# Side-chain swaps in a nanobody against a DUF429 protein

The starting design was a nanobody (VHH) of 125 residues, seated mainly through its CDR3 loop on a DUF429 domain-containing protein from Venatoribacter cucullus. All structures and binding effects described here were computed, not measured.

Target: MTAAVVFCHPTWQFECYPHPSLIECFGLPERLLYKKGDVAAKKSGQIQLANLLRQLEHSPRLPFVIGPEWAELLDAERIQGLRGKALKSNEDALDALVCLYIAALYALGSSGRLYGDTEQGYIWVPTGLCC

Starting nanobody: DVQLVESGGGLVQPGGSLRLSCAASGRTSSILWDGWFRQAPGKEREFVVAINVLGNPHDAVSLEGRFTISRDNAKNTVYLQINSLRPEDTAVYYCASTTKLIIGAASNEEYYNYWGQGTLVTVSS

Computed backbone of the complex, before any changes:
Amino acid sequence: MTAAVVFCHPTWQFECYPHPSLIECFGLPERLLYKKGDVAAKKSGQIQLANLLRQLEHSPRLPFVIGPEWAELLDAERIQGLRGKALKSNEDALDALVCLYIAALYALGSSGRLYGDTEQGYIWVPTGLCC
Amino acid sequence: DVQLVESGGGLVQPGGSLRLSCAASGRTSSILWDGWFRQAPGKEREFVVAINVLGNPHDAVSLEGRFTISRDNAKNTVYLQINSLRPEDTAVYYCASTTKLIIGAASNEEYYNYWGQGTLVTVSS
């Protein structure tokens, strides 16, 4: 199965759990907390995640270009001003960008490990740094 | 590396149609976007259309849908169908490819790693 075949499935679904992938891809000492805590902690976590996503533009493993219409999701000053549903929506959008990147690595046959099984479900986690 | 070779350019009359081909060779399995750009005499190179590895196209709005991109994965070939040709479509047409994952920036030529040498399309009566 080539990466092109995987990308051609219009109903293709990918179960994504981003935390272990972020640790592996960026060499993090611990889980990045952008979904938990008070409003200030969530904002700080999203800003840190945005900085990590920006590093992927120059990734030797798979460069990731996030164009101007999506760039506001990564803007630290904008994130600082978000609250309530707007902050949650930005969290979900950042999740989607991470999951898109992980799915692309998987589809291209990049090194990684599967956890779980076909009966109970599985996640795929890349091994090695992305940056 | 990836090598791209365009073909199918030539002289056509206004109102006619032309199909350009872009044959890819080398390490093509890492290509995530293919695109067509053009450069008219005396002008800067401009985006025409692109297609990602999933078959989803992205068109330049100003070209009014007269340009259609398609891909034949078995032949590693990308096509540009040009309909209702006009004299202002006269240009050197380039195919380009990238191994970058891109969201929202496929029209930006700076993100394309590989380029063909170009094929000339001349539209005149």

Residues are numbered sequentially along each chain, not by an antibody scheme. CDR3 ran alongside the target's F64–I66 strand, with backbone hydrogen bonds from binder L101 to target P63 and V65, and from binder I103 to target V65 and G67. Both side chains lay among hydrophobic target residues, while binder K100, I102 and Y111 gathered around target V65. In CDR1, L32 met target L108, and in CDR2, L54 met target F7. Each design was built on the baseline, meaning the best so far, and ranked against it for predicted binding.

Design 1. G104->L added a side chain to a CDR3 glycine that had grazed target G67, P68, E69 and W70. The design ranked far lower, and no reliable binding position emerged. Leucine may have crowded this target loop, or CDR3 may have needed a bend that glycine makes easily.

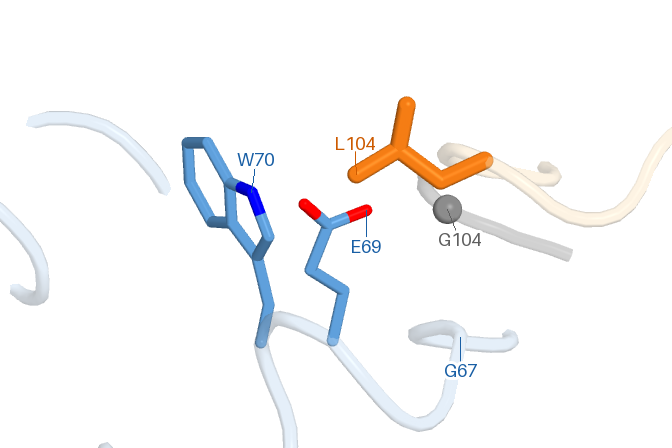
G104->L near target G67, E69 and W70, with the old side chain gray, the new one orange and target residues blue. Only one of the repeated predictions is pictured each time, with dashes for its possible hydrogen bonds; the discussion ignores those that don't recur across predictions.

Design 2. L101->Y replaced the binder leucine nestled among target L62, F64, L100, Y101 and A104. The ranking fell steeply, and the complex could not be modelled with confidence. Tyrosine's larger ring and polar hydroxyl probably fitted this greasy pocket poorly.

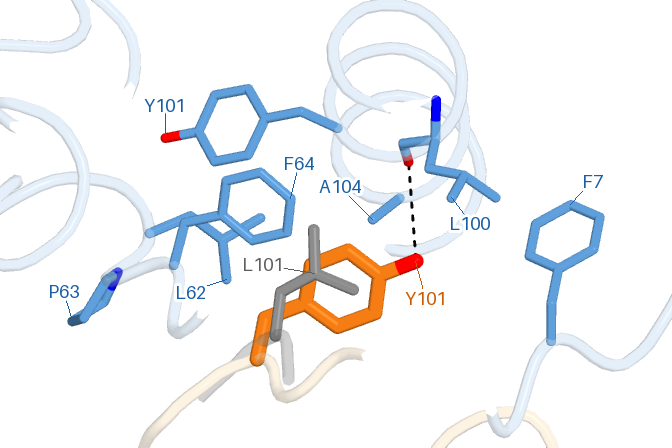
L101->Y with target L62, F64, L100, Y101 and A104.

Design 3. L54->S put a small polar residue where CDR2 had leaned on target F7. This design ranked higher and became the baseline. Serine only brushed F7, and binder K100 lost touch with target V65. The leucine's contact was apparently dispensable, though the contacts do not explain the gain.

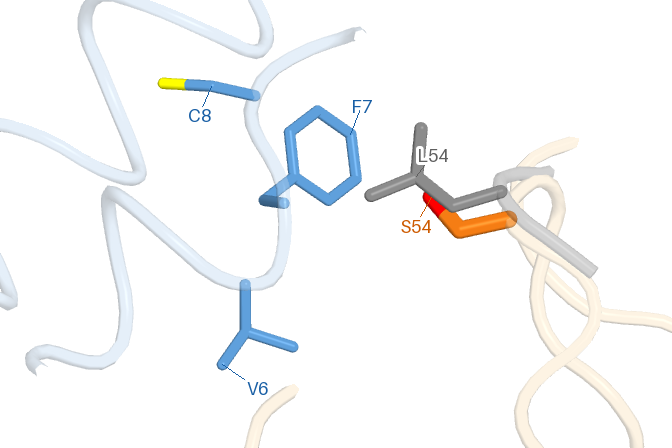
L54->S beside target V6, F7 and C8.

Design 4. S29->W, S54->M, I103->M and G104->N came together. The serines had lightly touched target L108 and F7, respectively; I103 had rested against target F64, I66, W70 and L97, with G104 skimming the adjoining loop. The combination ranked much lower, with its placement uncertain. Losing the glycine was a plausible cause, given design 1, but no swap was isolated.

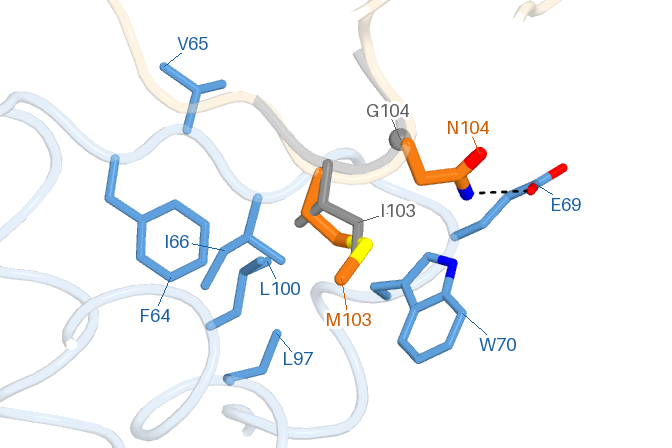
I103->M and G104->N with target F64, I66, E69, W70 and L97.

Design 5. Y111->R exchanged the CDR3 ring lying against target V65 for a long, charged side chain. A large drop in rank followed, with no dependable model of the complex. Arginine was probably a poor cover for the nonpolar valine, and the ring may also have braced CDR3.

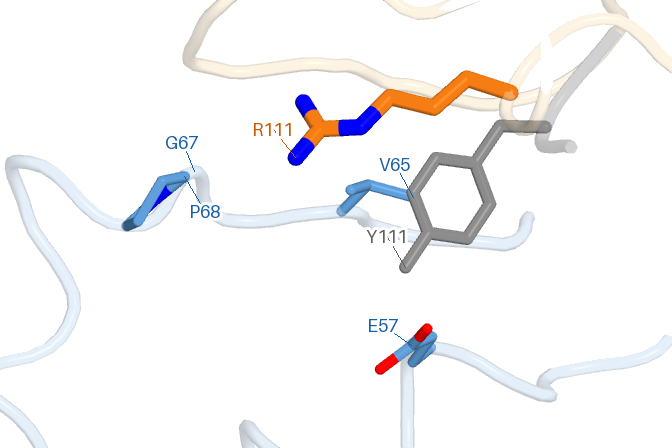
Y111->R near target E57, V65 and P68.

Design 6. T99->H altered a binder residue just within reach of target L62, and I103->L reshaped the side chain against target F64, I66, W70 and L97. The design ranked about level, so the baseline stayed. The nanobody settled differently: H99 met target P63, and L103 kept its backbone bonds but left L97. Binder K100 regained target V65, while binder I102 lost it and binder L101 lost target L100. Gains and losses may have cancelled.

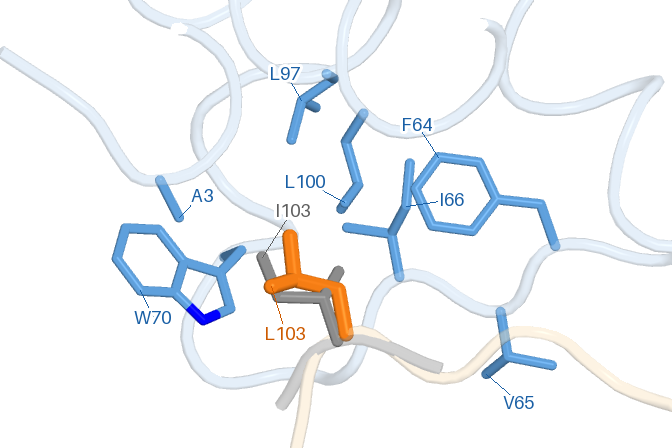
I103->L among target F64, I66, W70 and L97.

Design 7. S30->H and S54->V changed serines that had grazed target L108 and F7, respectively, while L101->F and Y111->F changed the pocket leucine and the ring on target V65. The result ranked far below the baseline. Yet both phenylalanines kept their predecessors' contacts, V54 reached target A4, binder K100 regained target V65, and binder A105 formed a backbone hydrogen bond to target E69. In CDR1, H30 found no lasting partner and L32 lost target L108. That loss or a tight fit for F101 may have mattered, but the contacts alone did not account for so large a fall.

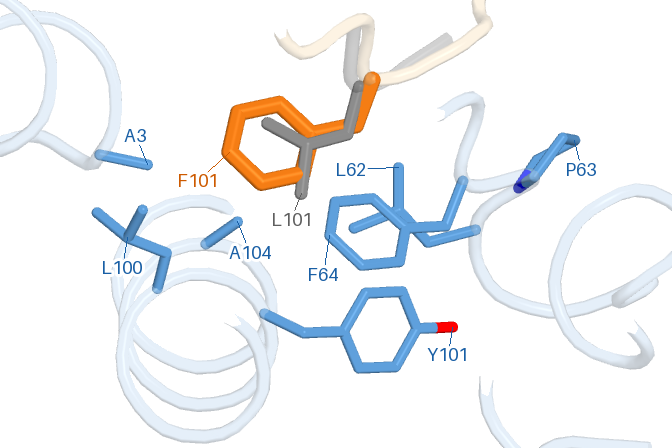
L101->F with target L62, F64, L100, Y101 and A104.

Design 8. S54->D, L101->F, I102->V and G104->L changed the binder's light contact with target F7, its pocket leucine, an isoleucine on target V65 and the CDR3 glycine. This set ranked much lower and yielded no trustworthy arrangement. G104->L had done as much alone, so little could be learned about the other swaps.

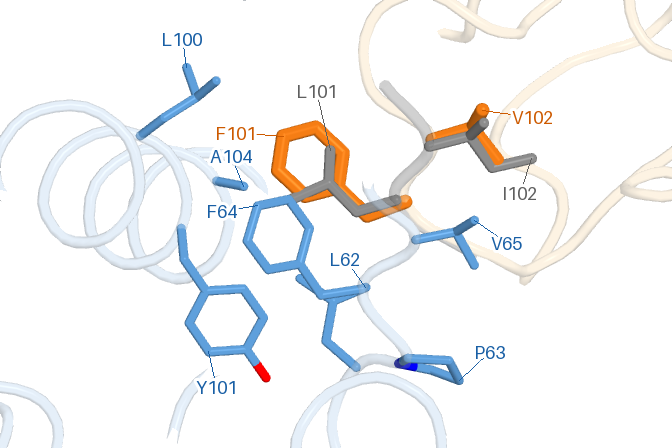
L101->F and I102->V with target L62, F64, V65, L100 and Y101.

Design 9. L32->D placed a charge where CDR1 had met target L108. With it came I102->L, I103->M and G104->M, in the stretch running from target V65 to W70. The rank dropped sharply, and the nanobody's position was unresolved. Aspartate beside a leucine and the loss of glycine were both plausible liabilities.

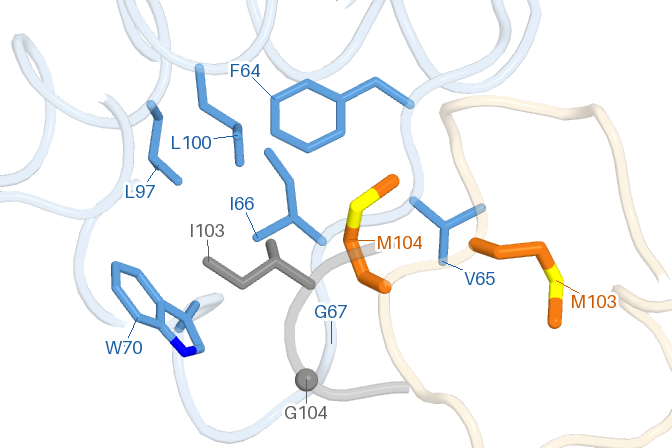
I103->M and G104->M, overlaid on the baseline's pose, with target F64, I66, G67 and W70.

Design 10. L32->V shortened the side chain on target L108, and S54->F put a ring where serine had brushed target F7. The pair ranked higher and was carried forward. V32 still met L108, while F54 lay across a different patch, the target helix at L100, A103, A104 and A107. Binder V53 also reached target A107, and binder K100 regained target V65. Small alanines leave room for a flat ring, so F54 probably helped, although it was not tested alone.

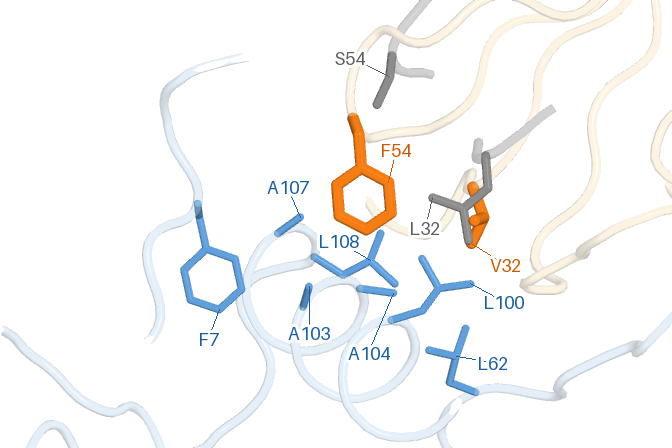
S54->F and L32->V with target F7, L100, A103, A104, A107 and L108.

Design 11. F54->T, L101->R, I103->V and Y111->F changed the ring on the target helix, both inward-facing CDR3 side chains and the tyrosine on target V65. The design ranked far lower, without a credible binding position. Burying arginine in the leucine's pocket was likely costly, and the smaller residues at 54 and 103 may have given up hydrophobic contact.

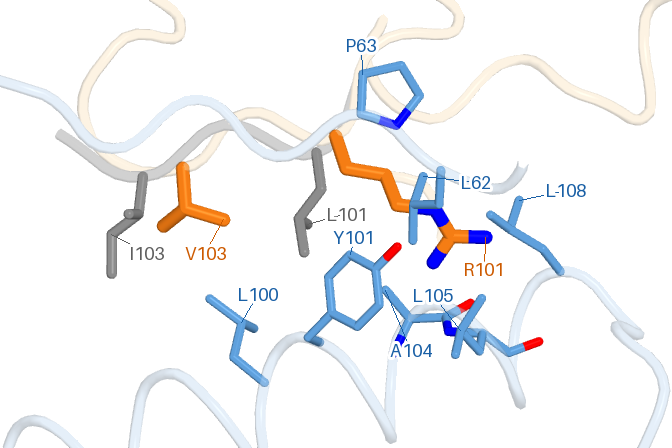
I103->V and L101->R, overlaid on the baseline's pose, with target L62, L100, Y101 and A104.

Design 12. I103->K put lysine in place of the binder isoleucine surrounded by target F64, I66, W70, L97 and L100. This single swap sent the ranking far down and left the complex poorly defined. Those nonpolar neighbours presumably offered nothing to offset burying a charge.

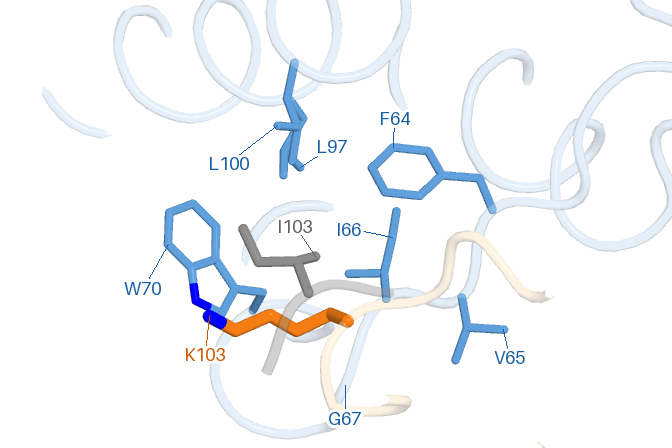
I103->K, overlaid on the baseline's pose, among target F64, I66, W70, L97 and L100.

Design 13. W33->T changed a CDR1 residue with no persistent target contact. In CDR3, K100->R acted beside target P63 and V65, I102->V on target V65, and I103->L in the hydrophobic cluster around target W70. The design ranked higher and took over as baseline. The nanobody moved somewhat, with T33 still making no lasting contact, R100 keeping lysine's partners and V102 only skimming target A4 and V65. L103 held its backbone bonds and target I66 and W70, but left F64, L97 and L100. These sparser contacts did not explain the gain, and no one swap could take the credit.

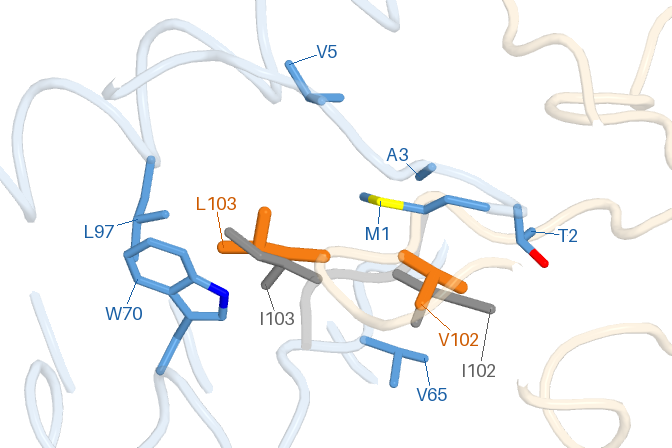
I103->L and I102->V with target T2, V5, V65, W70 and L97.

Design 14. A105->N added an amide to a CDR3 residue in faint contact with target E69. The ranking was essentially unchanged, and the swap was not kept. Despite some repositioning of the nanobody, asparagine also just grazed E69, suggesting that this edge position contributed little.

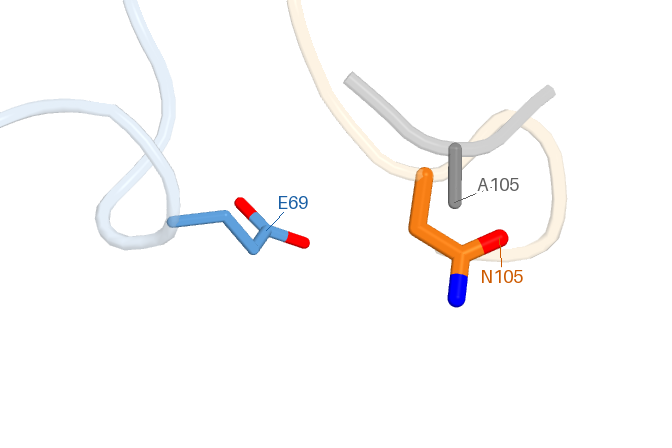
A105->N beside target E69.

Design 15. V102->D introduced an acid where the binder had lightly touched target A4 and V65. It ranked far lower, and no convincing complex formed in the prediction. Aspartate favours strands much less than valine or isoleucine and suits nonpolar neighbours poorly, so it may have disrupted the backbone pairing on either side.

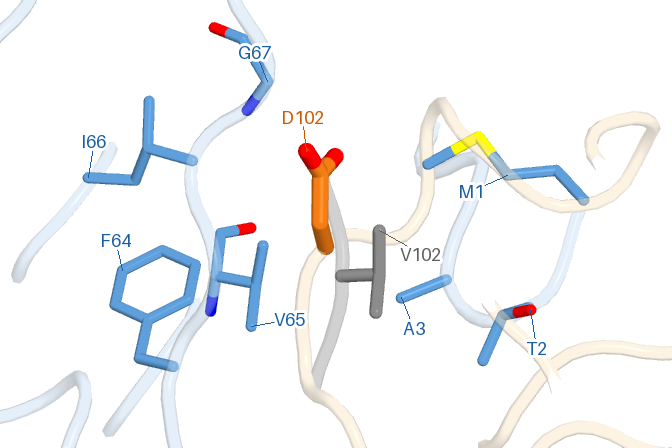
V102->D, overlaid on the baseline's pose, near target F64, V65 and I66.

Design 16. V32->N and F54->W changed the binder's contacts with target L108 and the helix alanines, T98->V changed a residue with no regular target partner, and L101->Y altered the pocket leucine. Together they ranked much lower, with no secure placement. L101->Y alone had already caused a similar fall, so the other swaps could not be judged.

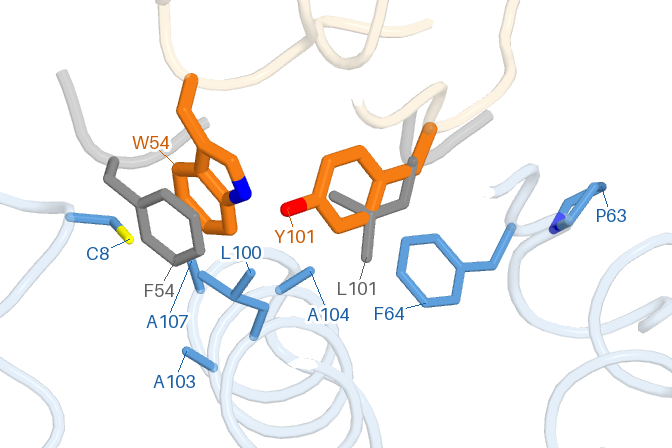
L101->Y and F54->W with target F64, L100, A103, A104 and A107.

Design 13 was the best overall, with a confidently modelled interface and a predicted ranking far above the start. It carried L32->V, W33->T, L54->F (by way of serine), K100->R, I102->V and I103->L.

Final nanobody: DVQLVESGGGLVQPGGSLRLSCAASGRTSSIVTDGWFRQAPGKEREFVVAINVFGNPHDAVSLEGRFTISRDNAKNTVYLQINSLRPEDTAVYYCASTTRLVLGAASNEEYYNYWGQGTLVTVSS

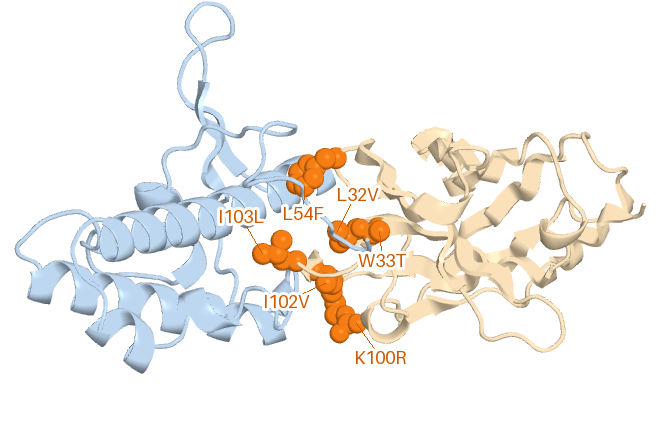
The final complex, with the target pale blue, the binder pale orange and side chains that differ from the start as orange spheres.

For this target, the predictions favour a CDR3 that pairs its backbone with target P63, V65 and G67 and anchors itself with aliphatic side chains. On the binder, that means leucine at 101, leucine or isoleucine at 103, and valine or isoleucine at 102, followed by glycine at 104. Around target V65, they favour tyrosine at binder 111 and lysine or arginine at binder 100. The target helix from L100 to L108 offers a second hydrophobic surface, best served here by phenylalanine at binder 54 with valines at 32 and 53, though those residues were not tested singly.

The predictions argue against charges at binder 102, 103 and 111, tyrosine at 101 and bulk at 104. Phenylalanine or arginine at 101 and polar residues at 32 are also suspect, but appeared only alongside other swaps.